# Editing a minibinder against phosphopantetheine adenylyltransferase

The target is bacterial phosphopantetheine adenylyltransferase: MKRIVYPGTFDPITRGHIDLVERASKLFDTVVLAVANSEKKQPMFALQERMELCAEALSHLPNIEVCSFTGLTVELAQEQNCHSILRGVRTVADYEYELQLANMNRALAPDLETVFLTPGESLSYVSSSLLREIASMGGDVSRFVPDNVMVALNARFSRK

The starting binder has this sequence: GKELRIKVDSIEDDKEEWKKLLKLLENYSIITVEIGLASLTVIKVDGAFDIIPERKEGSSEENWKKVLRLGAYLHQYIRAEEN

The predicted pose of the binder on its target:
């Protein structure tokens, strides 16, 4: 069975992330969406909340697993029995930086591959950090997030 | 900018030790960490980072893996901070 892991903070998950998972779900038998538990970065949503938002947002897909992780993504892939790591790429600079990690991970685990996919059109280039910033200023981000995330954002900023 | 070269016998697989190296990047543009005949060079230019592992002939597999793990950690940490 071909398994791929998609690591990220998903704070929160966006329609761009969902598009990438949907694309990967057609290419692999299982996509493992792995939510990073990072204490250095102060996330808007708690780890469990991010995992629940992800699981609900991806519930329309039959082959998605959601987990959390700490540490190196090469170790995550091994723990989850994944032969590939999925990364989204929006720009040439993203790819060049991600290539450095991909090369180091291959040296650590020669049977591990990194797969780069691009998100689809206009909805996919809004990062979680930009989305959080727009929402914090009262901007309408509903076109970039699933409904459950929009509800969570409104609750965070004391709106509807 | 400033360059720093650090020679160590070993570096612990410990987030606190790895974070100390990140703090050094606040004051240095180039940091090279040598572990025997393996090294990791981190170059900071205009907020961007290049992370370059290097292995000389004769470097042990153990030291090489330590360098690669350090590089992977720093890459993932920096990436999480920016995106």
């Amino acid at each position: 069975m071909k398994r791929i892991v998609y690591p990220g903070t998903f704070d929160p998950i966006t329609r761009g992330h969902i598009d990438l998972v949907e694309r990967a779900s057609k290419l692999f038998d299982t996509v493992v969406l792995a939510v990073a538990n990072s204490e250095k970065k102060q996330p808007m949503f708690a780890l469990q909340e991010r995992m629940e938002l992800c699981a609900e947002a991806l519930s329309h897909l039959p082959n998605i697993e959601v987990c959390s992780f700490t540490g190196l993504t090469v170790e995550l892939a091994q723990e989850q029995n994944c032969h590939s790591i999925l990364r989204g790429v929006r720009t040439v600079a993203d790819y060049e930086y991600e290539l450095q990690l991909a090369n180091m991970n291959r040296a650590l685990a020669p049977d591990l591959e990194t797969v780069f996919l691009t998100p689809g059109e206009s909805l996919s280039y809004v990062s979680s950090s930009l989305l959080r910033e727009i929402a914090s200023m009262g901007g309408d981000v509903s076109r970039f997030v699933p409904d459950n995330v929009m509800v969570a954002l409104n609750a965070r900023f004391s709106r509807k | 900018g400033k360059e720093l070269r650090i020679k160590v016998d070993s570096i612990e697989d410990d987030k606190e030790e790895w974070k100390k190296l990140l703090k050094l990047l606040e004051n240095y543009s180039i940091i090279t960490v040598e572990i025997g005949l393996a090294s990791l060079t981190v170059i900071k230019v205009d907020g961007a980072f290049d992370i370059i592992p290097e292995r000389k002939e004769g470097s042990s597999e153990e030291n090489w893996k330590k360098v690669l793990r350090l590089g992977a950690y720093l890459h993932q940490y920096i990436r999480a901070e920016e995106n």

All structures and effects on binding described here come from computation, not experiment.

## The binder's second helix and its flanks

Once G71T is introduced into the starting binder, the predicted interaction weakens. Binder Gly71 only grazes target Met104, whereas threonine rests against it. However, the binder's fourth strand loses the hydrogen bonds from Asp50 and Ile51 to target Gln100, and the contact of Pro53 with target Met104. The added bulk may push this strand away, so the starting design remains the parent.

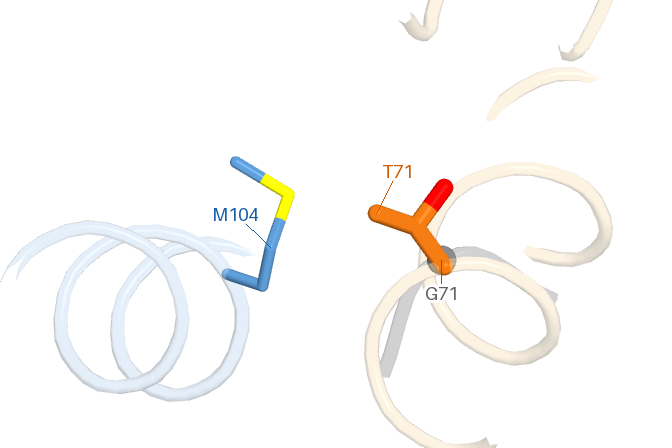
G71T beside target Met104, with the old side chain gray, the new one orange and target residues blue. Each close-up shows one of several predicted models, with close polar atoms joined by dashes; the discussion ignores those that don't recur across predictions.

Grafting Q76H onto the parent greatly loosens its predicted grip. Binder Gln76 hydrogen-bonds to the backbone of target Gly71 and Thr73 and to the Thr73 side chain. Histidine still lies against target Leu72 and Thr73, but loses these bonds and the contact with Leu101. Its rigid ring probably cannot place polar atoms where the flexible amide does, and the edit is dropped.

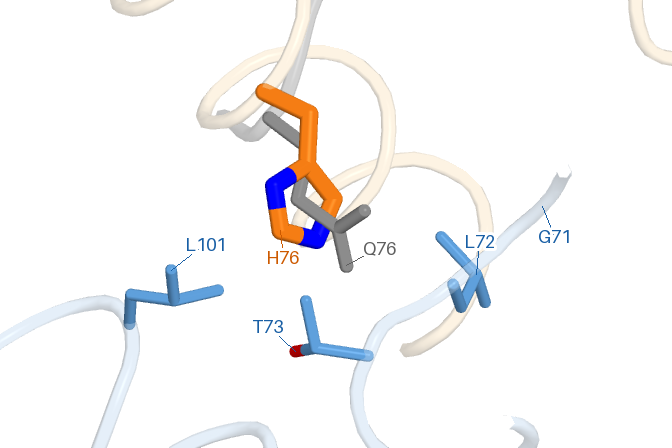
Q76H with target Gly71, Leu72, Thr73 and Leu101.

On this prediction, D50N and N83T together would make binding stronger. Binder Asn50 keeps the aspartate's hydrogen bond to target Gln100 while shedding its charge. At the binder's C-terminus, Asn83 brushes target Thr9 and Arg90, and Thr83 brushes Thr9, Ser128, Ser129 and Arg132. Elsewhere, binder Lys19 and Tyr73 gain contacts with target Lys40. Neither edit can be credited alone, and both pass into the new parent.

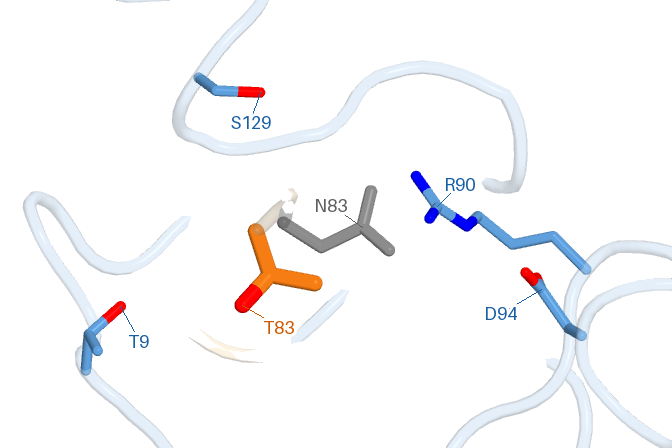
N83T with target Thr9, Arg90, Asp94 and Ser129.

Predicted binding after Y77E is worse than that of the parent. Binder Tyr77 has no persistent target contact in this parent, and glutamate comes only into light contact with target Lys41, forming no salt bridge. The hydrogen bond from binder Tyr73 to target Lys40 also disappears. These small changes do not clearly explain the decline, and Tyr77 stays.

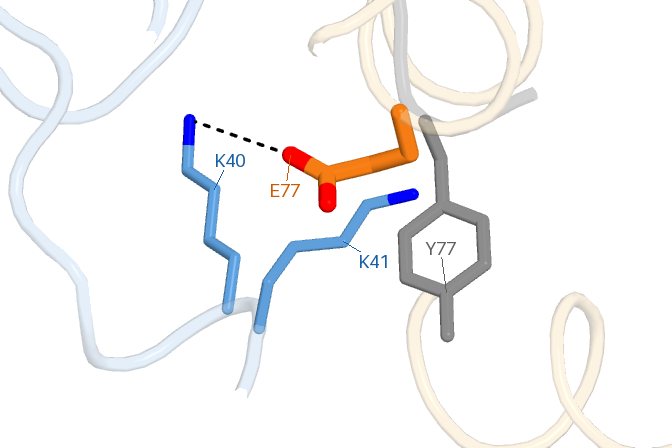
Y77E near target Lys40 and Lys41.

## Around the target's Gly71 to Thr73 segment

Assessed with Q76E and E81D, the binder underperforms the parent in prediction. Binder Glu76 retains hydrogen bonds to target Thr73 but loses the one to the Gly71 backbone. Binder Asp81 trades the glutamate's contact with target Lys41 for a hydrogen bond to Thr9 and a salt bridge with Arg132, while binder Glu82 loses its backbone bond to target Ser129. The new polar contacts apparently do not offset the losses, and neither edit is kept.

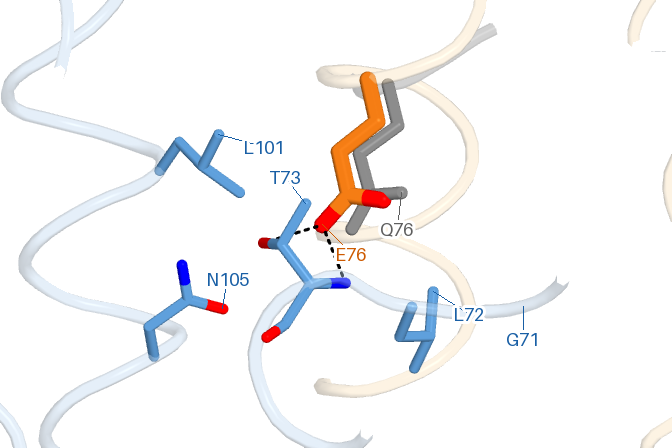
Q76E with target Gly71, Leu72, Thr73, Leu101 and Asn105.

As for Y73F with Q76E, the binder ends up with poorer predicted binding. Phenylalanine lacks the hydroxyl through which binder Tyr73 bonds to target Lys40, and it merely skims target Leu72. Binder Glu76 again misses the target's Gly71 backbone. Each edit removes a hydrogen bond, so this design cannot separate their costs. The parent is unchanged.

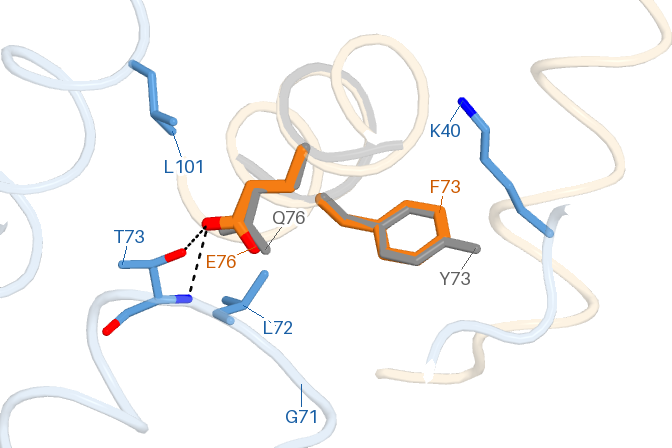
Q76E and Y73F with target Lys40, Gly71, Leu72, Thr73 and Leu101.

Once H75M and Q76L are introduced, the modelled interaction weakens sharply. Binder His75 hydrogen-bonds with target Tyr97 and lies against Tyr97, Glu98 and Leu101. Methionine keeps the bond made through its own backbone and spreads over target Tyr97, Gln100, Leu101 and Met104, while binder Asn50 and Ile51 lose contacts with Gln100 and Met104, respectively. Binder Leu76 still touches target Leu72 and Thr73, but its side chain cannot hydrogen-bond. That resemblance to Q76H makes position 76 a likely cause, although methionine may contribute. Both edits are discarded.

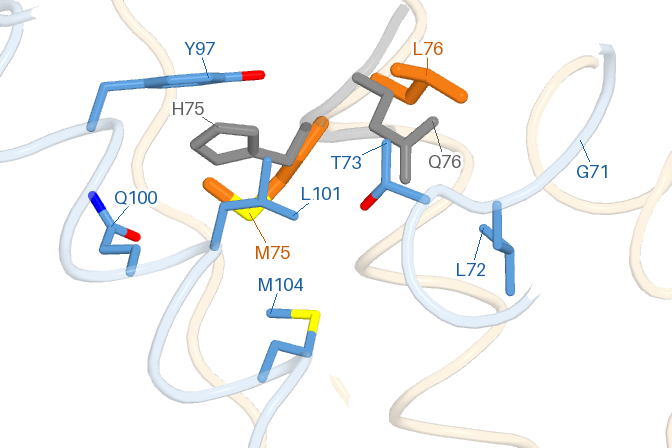
H75M and Q76L with target Gly71, Leu72, Thr73, Tyr97, Gln100, Leu101 and Met104.

## From the hydrophobic patch to the polar edge

Grafting L68I onto the parent loosens its computed hold on the target. Leu68, in the binder's second helix, covers a hydrophobic patch formed by target Met104, Ala107 and Leu108. Isoleucine reaches only Met104 and Leu108 here, and binder His75 shifts from target Glu98 toward Gln100 and Met104. Isoleucine is just as hydrophobic, but branching next to the backbone may suit this helical site less well. Leucine is retained.

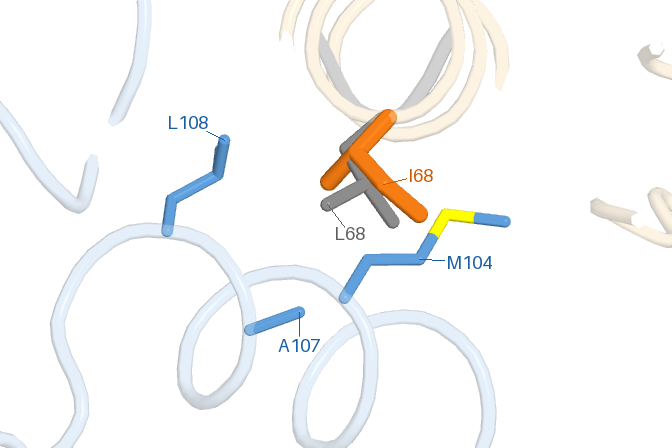
L68I against target Met104, Ala107 and Leu108.

On this prediction, T83Q would make binding about the same. Like threonine, binder Gln83 makes only glancing contact with target Thr9, Ser128, Ser129 and Arg132, and it adds a similar touch on Arg87. This terminal position seems to accept either polar side chain. The bond between binder Tyr73 and target Lys40 disappears without evident cost, suggesting that it is dispensable. Thr83 stays in the parent.

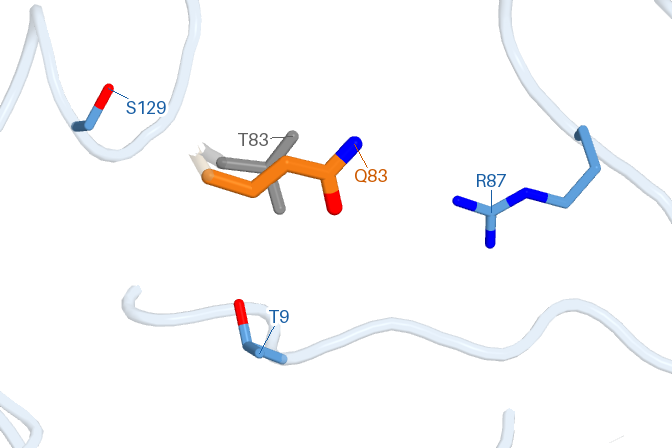
T83Q near target Thr9, Arg87 and Ser129.

Predicted binding after A72Y and E82H is far worse than that of the parent. No reliable bound arrangement emerges, so the new contacts are unknown. In the parent, binder Ala72 sits lightly against target Leu72, Leu101, Met104 and Asn105, and the backbone of binder Glu82 bonds to target Ser129. Tyrosine may be too large for the alanine's space, but the loss of an acid at position 82 could also matter. Neither edit is carried forward.

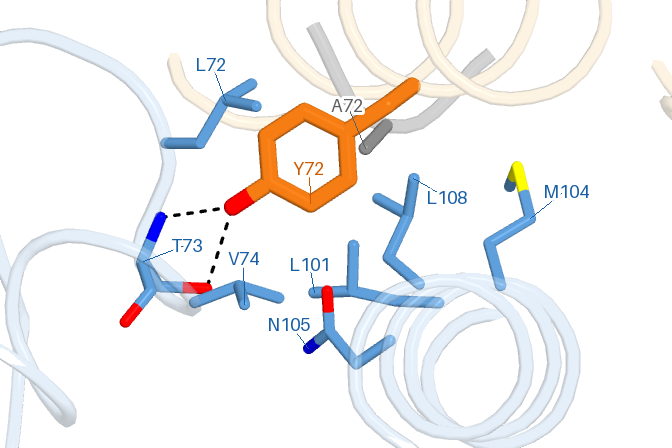
A72Y with target Leu72, Thr73, Val74, Leu101, Met104, Asn105 and Leu108.

Assessed with R79I and E82Q, the binder is predicted to fall short of the parent. Binder Arg79 forms salt bridges with target Asp94 and Glu98, despite lying near the positive Arg87 and Arg90. Isoleucine preserves only the arginine's contact with target Tyr97, while binder Gln82 keeps the backbone bond to target Ser129. The lost salt bridges plausibly outweigh any relief from repulsion, though the edits are not tested separately. The parent stands.

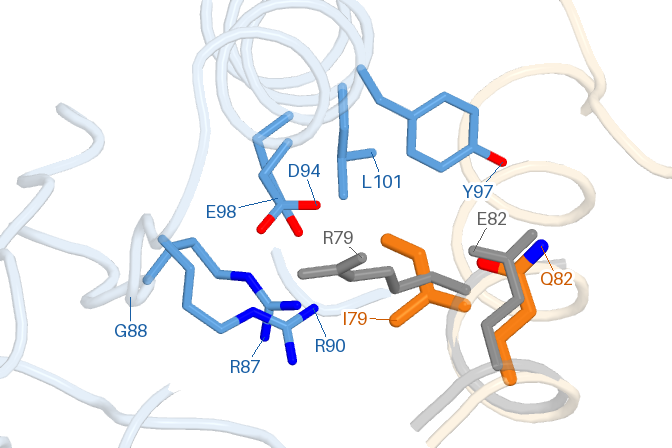
R79I and E82Q with target Arg87, Gly88, Arg90, Asp94, Tyr97, Glu98 and Leu101.

As for K65Q with I78L, the binder is expected to bind less well. Binder Lys65 rests on target Leu108, presumably through its long hydrocarbon stem, and binder Ile78 rests on target Tyr97. Both replacements make only faint contact with these partners. New salt bridges, from binder Lys19 to target Glu39 and from binder Glu81 to target Lys40, do not appear to compensate for the looser packing. The pair is set aside.

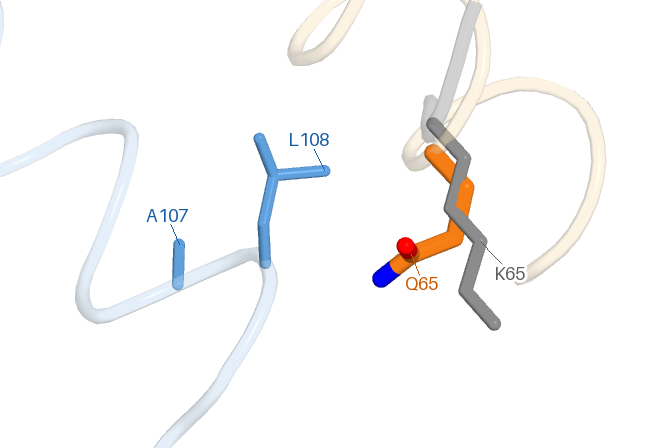
K65Q beside target Ala107 and Leu108.

Once L68I and Q76L are combined, the predicted interaction weakens greatly. This time binder Ile68 reaches target Met104, Ala107 and Leu108, so a missing Ala107 contact is not a consistent feature of that edit. Binder Leu76 fits against target Leu72, Thr73 and Leu101 but forfeits the glutamine's hydrogen bonds. Because L68I alone costs less, the larger drop suggests that nonpolar contact cannot replace those bonds. The parent keeps both original residues.

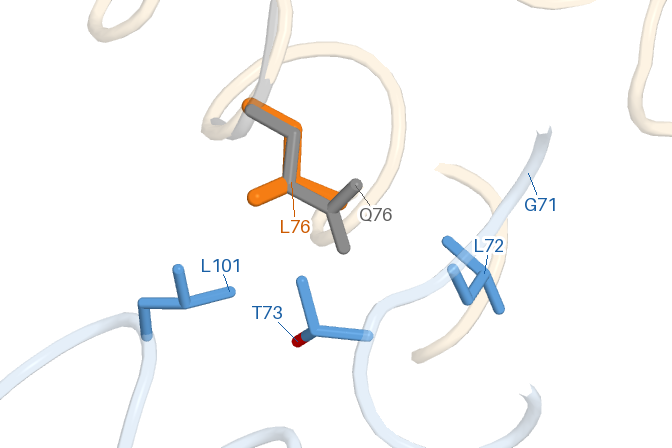
Q76L with target Gly71, Leu72, Thr73 and Leu101.

Grafting Q76E alone onto the parent reduces its predicted grip, so this edit is unfavorable even without a partner and is not kept. Binder Glu76 lies against target Leu72, Thr73 and Leu101 and bonds to Thr73, but again not to Gly71. An amide can donate a hydrogen bond to a backbone carbonyl, whereas a charged carboxylate cannot. Keeping part of the network may explain why glutamate fares better than the designs with histidine or leucine here.

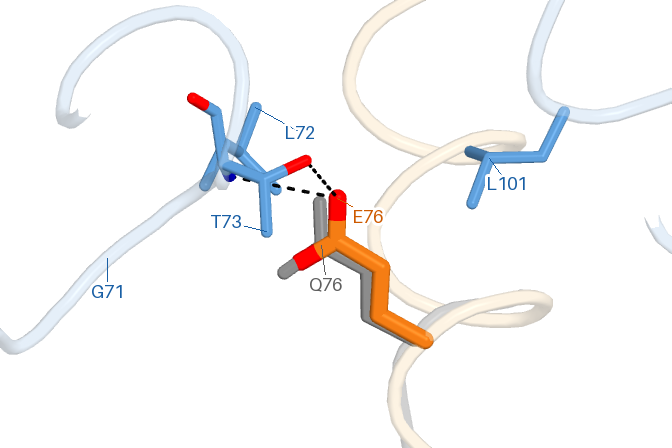
Q76E with target Gly71, Leu72, Thr73 and Leu101.

## Around the target's Tyr97

On this prediction, F49P would make little difference to binding. Phe49, in the binder's fourth strand, is only in slight contact with target Tyr97 and Gln100. Proline and the neighboring binder Ala48 settle against Tyr97, while binder Tyr73 and Glu81 lose contacts with target Lys40 and Lys41. The gains and losses may cancel, and the parent keeps Phe49.

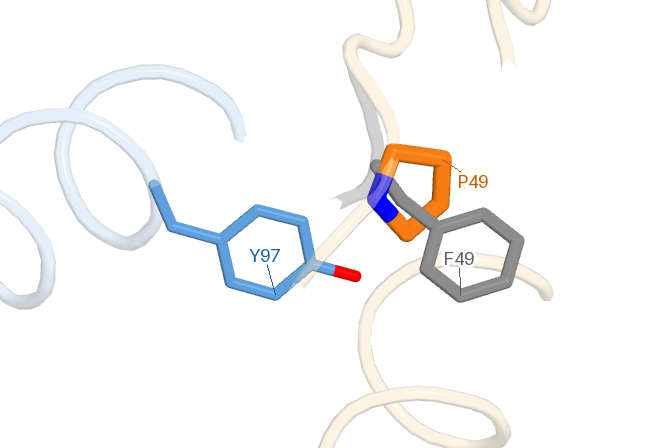
F49P beside target Tyr97.

Predicted binding after H75V is far better than that of the parent. Binder Val75 gives up the histidine's hydrogen bonds with target Tyr97 and its contact with Glu98, but stays against Tyr97 and Leu101. The backbone of binder Phe49 now bonds to target Tyr97, and binder Tyr73 moves onto target Gly71 and Leu72. The gain comes despite lost bonds from binder Asn50, Tyr73 and the Glu82 backbone. A compact nonpolar side chain probably suits this largely hydrophobic spot and lets its neighbors settle. The longer methionine appears only alongside Q76L, so its own effect is unknown. H75V is carried forward.

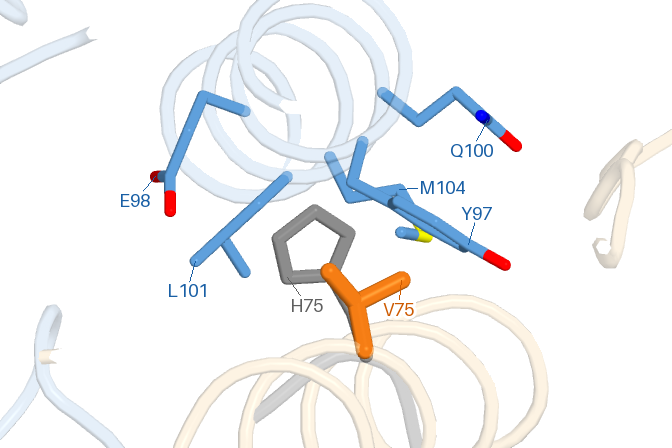
H75V with target Tyr97, Glu98, Gln100, Leu101 and Met104.

## What the target asks of a binder

The best design carries D50N, H75V and N83T, has a confidently modelled interface, and is predicted to bind far better than the starting design: GKELRIKVDSIEDDKEEWKKLLKLLENYSIITVEIGLASLTVIKVDGAFNIIPERKEGSSEENWKKVLRLGAYLVQYIRAEET

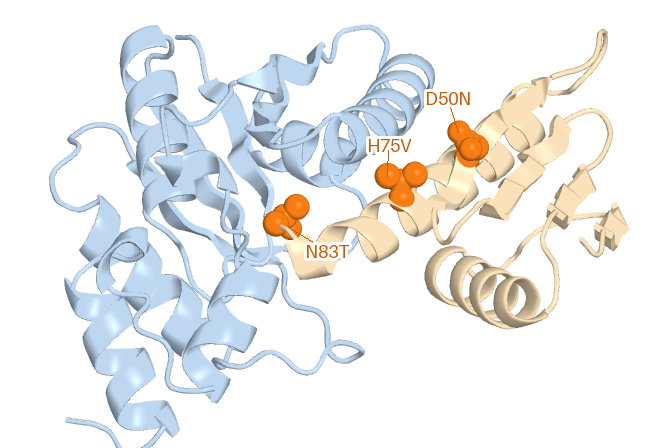
The final complex, with the target pale blue, the binder pale orange and side chains that differ from the start as orange spheres.

The predictions favor close nonpolar packing along the target helix that carries Tyr97, Leu101, Met104 and Leu108. The best-supported binder choices are valine at 75 and leucine at 68, with Lys65 and Ile78 adding contact. Small residues at 71 and 72 look prudent, although the evidence for 72 comes only from a paired edit. The binder's fourth strand completes this face through backbone bonds from Phe49 and Ile51 to target Tyr97 and Gln100.

Among polar positions, the predictions most clearly favor glutamine at binder position 76, where it bonds to both Gly71 and Thr73 of the target. They also support keeping binder Arg79 opposite target Asp94 and Glu98. In the best design, binder Glu81 and Glu82 pair with the target's Lys41, Arg132 and Arg90, though neither is tested alone. Binder positions 49 and 83 tolerate some change. The edits to avoid, on these predictions, are those that trade away the amide at 76, crowd the hydrophobic face, or add an acid with no firm partner, as at 77.